# Recognizing the strands and loops of an Ideonella DUF4365 protein

An exposed β-strand poses a double chemical problem: its backbone needs precisely placed hydrogen-bond partners, while its side chains need complementary surfaces. On the DUF4365 domain-containing protein from Ideonella, an antibody Fv faced strands and loops in which leucines, methionine and phenylalanine lay among arginines and histidines.

Target sequence: MCALTLCNTTAHFVHVLVTKGEQMLARLPPHGTLRLPWGEQLPDDGTDFTVVAVIGGHTTGALVLSDRQAVISVRAGEWPGCYELELG

Starting Fv: VH: EVQLVESGGGLVKPGGSLRLSCAASGFTFDDYNMHWVRQTPEKRLEWVATISNLGNSRYFPDSVKGRFTISRDNAKNSLYLQMNSLRAEDTAVYYCARLNTTQGLIDYPDDDVWGQGTTVTVSS VL: DIVMTQTPLSLSVTPGQPASISCKSSQRLLEFYGYTFLNWYLQKPGQSPQLLIYYASKRYSGVPDRFSGSGSGTDFTLKISRVEAEDVGVYYCMQWEELPLTFGGGTKVEIK

Predicted structure:
Amino acid sequence: MCALTLCNTTAHFVHVLVTKGEQMLARLPPHGTLRLPWGEQLPDDGTDFTVVAVIGGHTTGALVLSDRQAVISVRAGEWPGCYELELG
Amino acid sequence: EVQLVESGGGLVKPGGSLRLSCAASGFTFDDYNMHWVRQTPEKRLEWVATISNLGNSRYFPDSVKGRFTISRDNAKNSLYLQMNSLRAEDTAVYYCARLNTTQGLIDYPDDDVWGQGTTVTVSS
Amino acid sequence: DIVMTQTPLSLSVTPGQPASISCKSSQRLLEFYGYTFLNWYLQKPGQSPQLLIYYASKRYSGVPDRFSGSGSGTDFTLKISRVEAEDVGVYYCMQWEELPLTFGGGTKVEIK
């Protein structure tokens, strides 16, 4: 069974919004990894999903994905207080 | 049914070491972060350690950092707490716990599961 | 570290009467999409802690509706509308907004 993998590479708690029909909020501790199996809390209907992360008051850009086994990492960006989502 | 069973508690002298074990059953163990929480004789609850689901991240409060190590064996559905350089203030009941509080889908929290606890007494 | 302070330390309640327990955090607990990372637990005599309330106000599965949680910022309250004999034990709040996870000092509830 496929799973979406979320990785927090920052030293902060991160909230990740996964939108697939409905919006789901996931929480990751500093340097944490979360596996979200398809079919349980994430409907496995073959449609695209959107991922956004929130760290403090800062929101990353969105990723629109269809890869059911995607690995998505939250990391610090180039500037202080900037954060980015990265595939892989 | 989901169960956590601790073992390995006992009496130990200050400066000594003890290894606690927690056997998990009834759920997919490697999907969950796992925790140790202790309860002092004064009935205070203190978080002691967290290990991520794959074992790649470990977290400790300052009171035990450097003295305690947390580990897991996902093939055996087992969680461990290695306690070194024990002090009288480490005397407590130690609980193994699956908590929905540090990671997961917020709209779909999993059940909290606590074991029955194992008693550690650090005394001369 | 976020320090959680509970009051009162103990409560003696006549059966059927309400009870109220306060939990104050040393700093504001932030809301994310309406979620505040604060739980309430009950430890009955001889048992391990059990979850009552999560996200400050949501009742855990199987918890009677006489239990309710409320509050925001630094001030949080657990209310029991009619205390029953089975509600005896020690109640704890816990914040999980940041590490270290920290608990309140506990409030012992007894039947008078």

All structures and effects on binding were computed by a predictive model, and none was measured. HC and LC mark the antibody's heavy and light chains, and numbering is sequential along each chain. Each step was compared with the working design, the best variant up to that point.

## Step 1: HC G104A/Y108A

Both replacements fell in CDR-H3, where HC G104 shared a backbone hydrogen bond with target R27 and HC Y108 rested against target Q41. The pair was predicted to weaken the interaction, and the starting design was retained.

The variant could not be placed reliably on the target. An added methyl group at HC 104 may have disturbed the backbone pairing, but its effect could not be separated from the loss of the tyrosine.

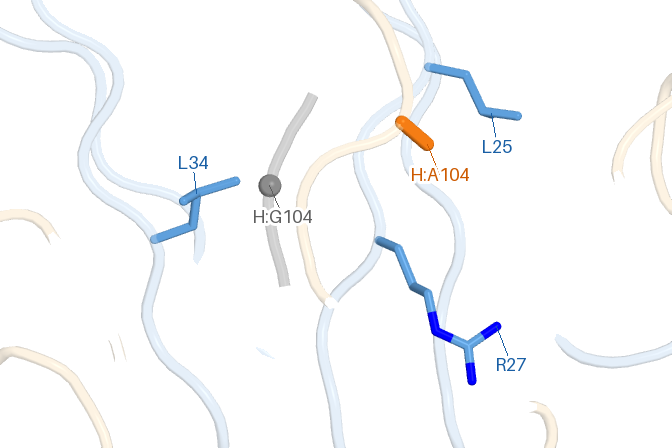
HC G104A is laid onto the earlier design's pose, with the old residue gray, the new side chain orange, and target L25, R27 and L34 blue. In every panel, a dashed line is a polar contact in that particular model; the discussion ignores those that don't recur across predictions.

## Step 2: HC N33T/Y108K

HC N33 in CDR-H1 only grazed target P29, while HC Y108 lay against target Q41. In predicted binding, the advantage went to the variant, which became the working design.

HC T33 settled against target P29, and HC K108 had no steady partner. HC N53 gained a hydrogen bond to the backbone of target T33 and HC S57 engaged target H31 more fully, while HC Y59 lost its bond to the backbone of target P30. Threonine's methyl group plausibly suited the proline ring, although neither replacement was tested alone.

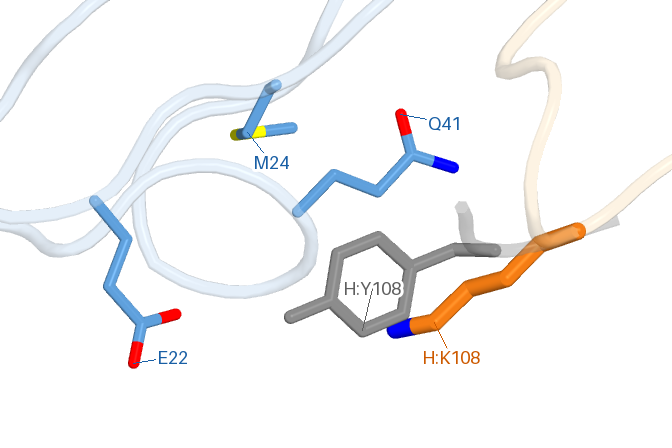
HC Y108K is shown with target E22, M24 and Q41.

## Step 3: HC T102E/LC Y33F

HC T102 in CDR-H3 skimmed target F13, R27, L28 and P29, and LC Y33 in CDR-L1 covered target L17 and L25. Predicted binding was essentially unchanged, and neither replacement was kept.

HC E102 leaned on target P29. LC F33 met target L25 and V54, while its neighbor LC F32 lost those same contacts. The packing seemed to have been redistributed without net gain.

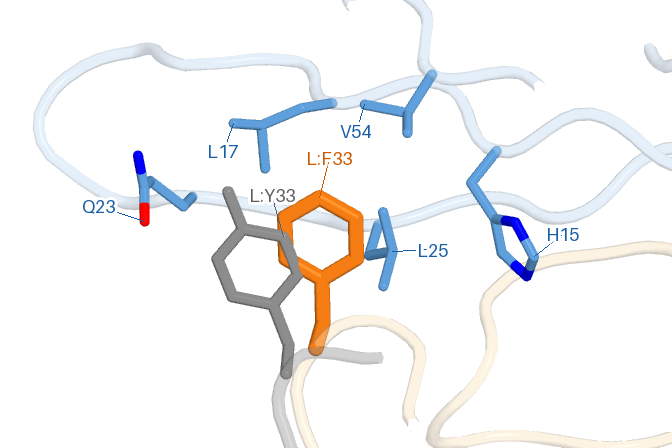
LC Y33F is shown with target H15, L17, Q23, L25 and V54.

## Step 4: HC Q103I/LC Y33F

HC Q103 in CDR-H3 rested on target P29, and LC Y33 on target L17 and L25. Replacing both weakened the modelled interaction, so the working design stood.

HC I103 contacted target L34 instead, LC F33 kept only target L25, and HC L105 lost target L36. Since LC Y33F had been tolerated in another pairing, suspicion fell on the β-branched isoleucine, which may have shifted CDR-H3.

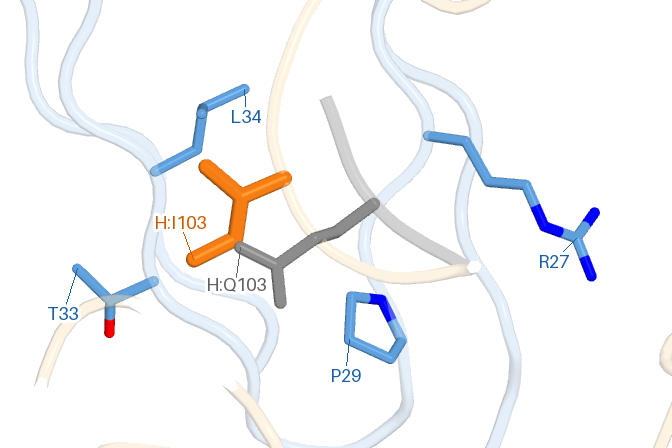
HC Q103I is shown with target R27, P29, T33 and L34.

## Step 5: HC T33S/G104R

HC T33 lay against target P29, and HC G104 paired with the backbone of target R27. The working design held a large advantage in predicted binding and was retained.

No dependable bound arrangement emerged. Both variants lacking HC G104 had now behaved this way, suggesting that the close backbone approach left little room for a side chain. Serine's lack of a methyl group at HC 33 may also have contributed.

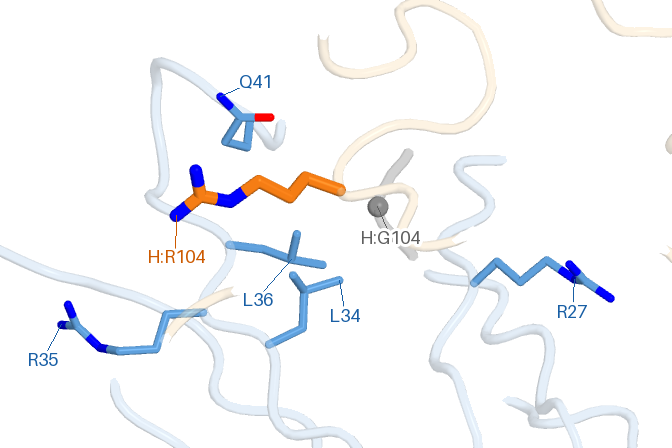
HC G104R is shown with target R27, L34, R35, L36 and Q41.

## Step 6: LC F32K

The ring of LC F32 in CDR-L1 spanned target H15, L25 and V54. With lysine there, computed binding weakened relative to the working design, and the replacement was dropped.

LC K32 merely brushed target V54, G56 and G57. A flexible, charged chain was probably a poor substitute for a flat ring on this largely nonpolar patch.

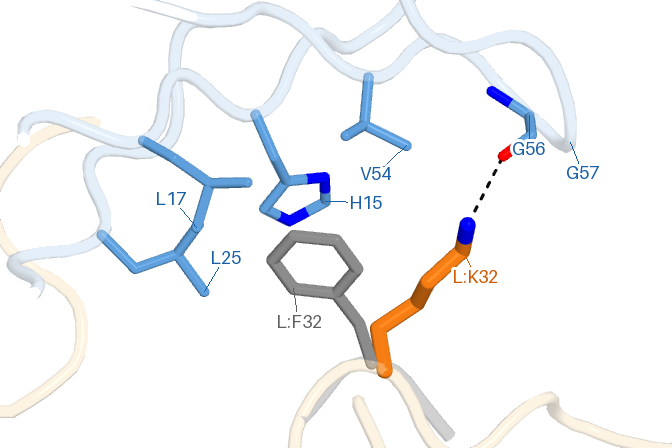
LC F32K is shown with target H15, L17, L25, V54, G56 and G57.

## Step 7: LC F32W/L99V

LC F32 covered target H15, L25 and V54, while LC L99 in CDR-L3 met target F13. Together the replacements were predicted to weaken the interaction, and both were set aside.

LC W32 kept target H15 and V54 but exchanged L25 for G56, and LC V99 still reached target F13. The larger ring may have fitted less well, or the shorter valine may have buried less surface.

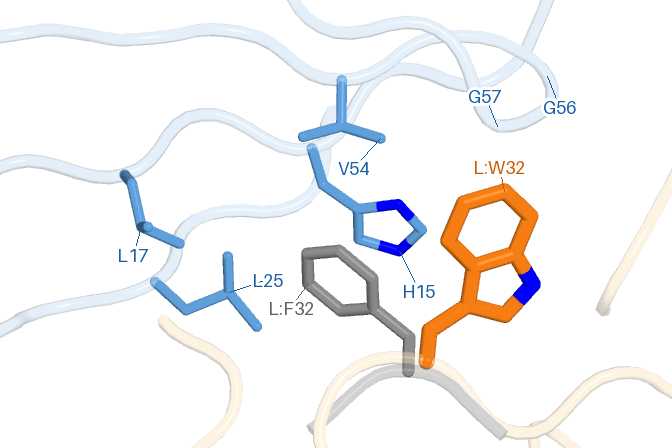
LC F32W is shown with target H15, L17, L25, V54, G56 and G57.

## Step 8: LC L99G

This replacement removed the LC L99 side chain, which had rested on target F13. Predicted binding favored the working design, so leucine stayed.

LC G99 scarcely reached target F13. HC S57 and HC Y59 also lost hydrogen bonds to target H31, although HC Q103 gained one to the backbone of target T33. Leucine probably supplied useful hydrophobic cover for the phenyl ring.

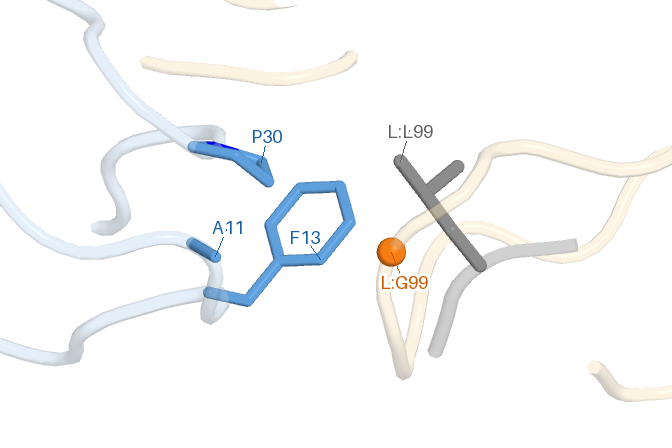
LC L99G is shown with target A11, F13 and P30.

## Step 9: LC W96L

In the working design, LC W96 in CDR-L3 held target R27 through a backbone hydrogen bond. With leucine, predicted binding improved, and the variant became the working design.

LC L96 preserved that bond, and HC T102 gained contact with target F13. The smaller side chain may have let neighboring loops settle, though its own contacts did not explain the gain.

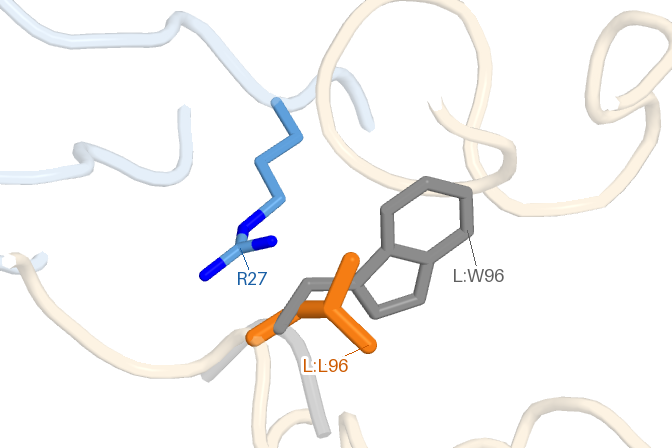
LC W96L is shown with target R27.

## Step 10: HC L105F

HC L105 in CDR-H3 lay against target M24 and Q41. Phenylalanine left the modelled interaction about as strong as before and was not adopted.

The ring contacted target L36 and Q41, while HC K108 gained a salt bridge to target E40 and contact with Q41. This region apparently accepted either hydrophobe, and the salt bridge may have done little more than repay the cost of displacing water.

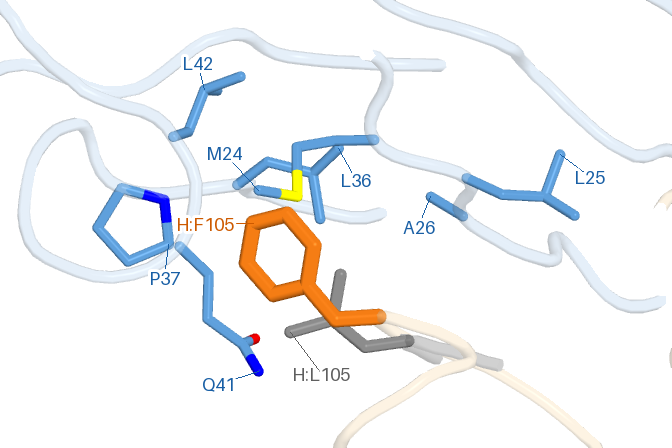
HC L105F is shown with target residues including M24, L36 and Q41.

## Step 11: LC F32Y/L101I

LC F32 covered target H15, L25 and V54, and LC L101 in CDR-L3 touched target F13. The comparison of predicted binding ended in a tie, leaving the working design in place.

LC Y32 traded target L25 for G56, while LC Y35 picked up L25 and LC Y33 reached V54. LC I101 made no lasting contact, HC T102 moved from target F13 to P29, and LC E97 lost its bond to target R27. Gains and losses appeared to cancel.

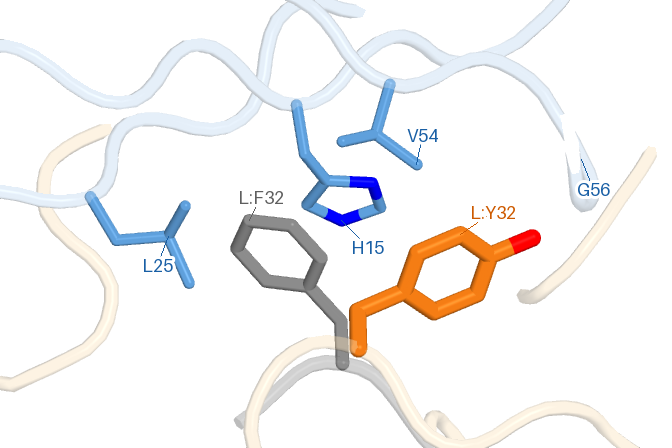
LC F32Y is shown with target H15, L25, V54 and G56.

## Step 12: HC S57G/LC E97W

HC S57 in CDR-H2 touched and hydrogen-bonded to target H31, and LC E97 in CDR-L3 made a backbone hydrogen bond to target R27. Computed binding improved relative to the working design, and both replacements were carried forward.

LC W97 kept the backbone bond and added contact with target H15. HC G57 only grazed target H31, which HC N56 now lay against. Either the indole's contact with histidine or the extra room in CDR-H2 could have supplied the gain.

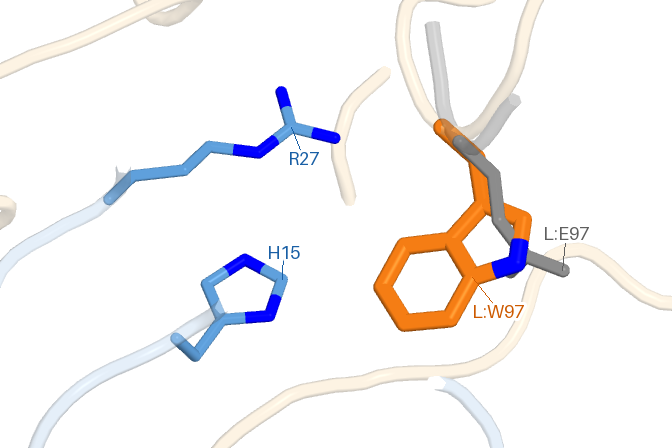
LC E97W is shown with target H15 and R27.

## Step 13: HC G57D

HC G57 made only glancing contact with target H31. Aspartate was predicted to weaken the interaction, so glycine remained.

HC D57 touched and hydrogen-bonded to target H31, but HC N56 lost its contact there. The new bond probably did not compensate for that loss and for partly desolvating a carboxylate.

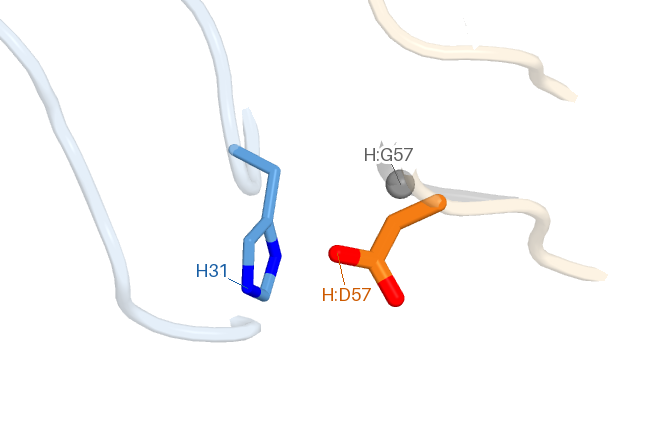
HC G57D is shown with target H31.

## Step 14: HC L54G

HC L54 in CDR-H2 lightly brushed target T33. Variant and working design were about level in predicted binding, and leucine was kept.

HC G54 had no consistent contact with the target. The leucine had apparently contributed little, as expected at the rim of an interface.

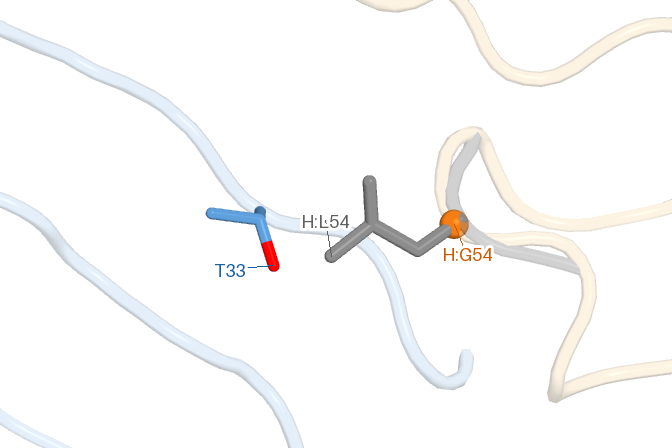
HC L54G is shown with target T33.

## Step 15: HC L105F/I106V

In CDR-H3, HC L105 contacted target M24 and L36, while HC I106 paired with the backbone of target L25 and lay along L25, A26 and R27. Predicted binding was effectively unchanged, and the working design was retained.

HC F105 spread across target M24, A26, L36, Q41 and L42. HC V106 kept the backbone bond but touched only target L25, and LC F32 lost target L17. The ring's wider reach may have offset these losses.

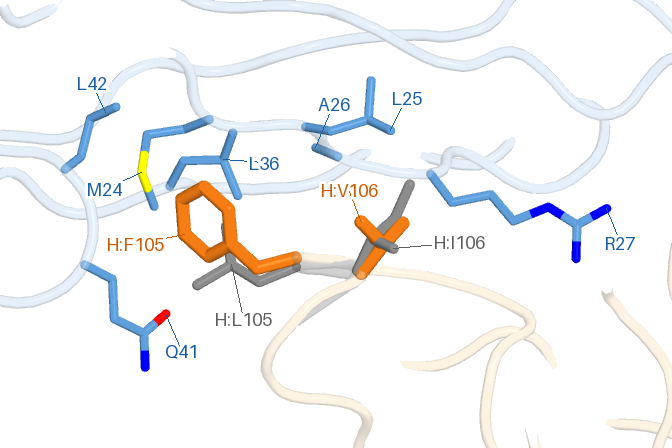
HC L105F/I106V is shown with target M24, L25, A26, R27, L36, Q41 and L42.

## The design with HC N33T/S57G/Y108K and LC W96L/E97W

The variant from step 12 was the best of the series, with predicted binding far better than that of the start and a confidently modelled interface.

Final Fv: VH: EVQLVESGGGLVKPGGSLRLSCAASGFTFDDYTMHWVRQTPEKRLEWVATISNLGNGRYFPDSVKGRFTISRDNAKNSLYLQMNSLRAEDTAVYYCARLNTTQGLIDKPDDDVWGQGTTVTVSS VL: DIVMTQTPLSLSVTPGQPASISCKSSQRLLEFYGYTFLNWYLQKPGQSPQLLIYYASKRYSGVPDRFSGSGSGTDFTLKISRVEAEDVGVYYCMQLWELPLTFGGGTKVEIK

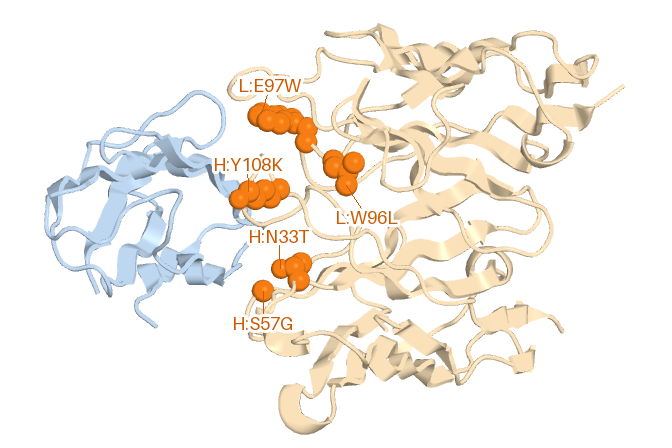
The final complex is shown with the target pale blue, the antibody pale orange, and side chains that differ from the start as orange spheres.

The predictions favored a CDR-H3 that paired backbone to backbone with target L25 and R27, through HC I106 and HC G104. Glycine appeared to be needed at HC 104, whereas HC 105 accepted leucine or phenylalanine. Aromatic rings at LC 32 and 33 suited the patch formed by target H15, L17, L25 and V54, and leucine at LC 99 suited target F13. Beside target R27, leucine was preferred to tryptophan at LC 96.

Paired replacements gave less direct support for tryptophan at LC 97 against target H15, and for threonine at HC 33 and glutamine at HC 103 against target P29. Near target H31, glycine at HC 57 ranked above aspartate despite offering less contact.

The predictions argued against lysine at LC 32, aspartate at HC 57, removal of the LC 99 side chain and, probably, any side chain at HC 104. Added contacts alone did not ensure a better rank: the favored design preserved the backbone pairing and fitted nonpolar surfaces around it.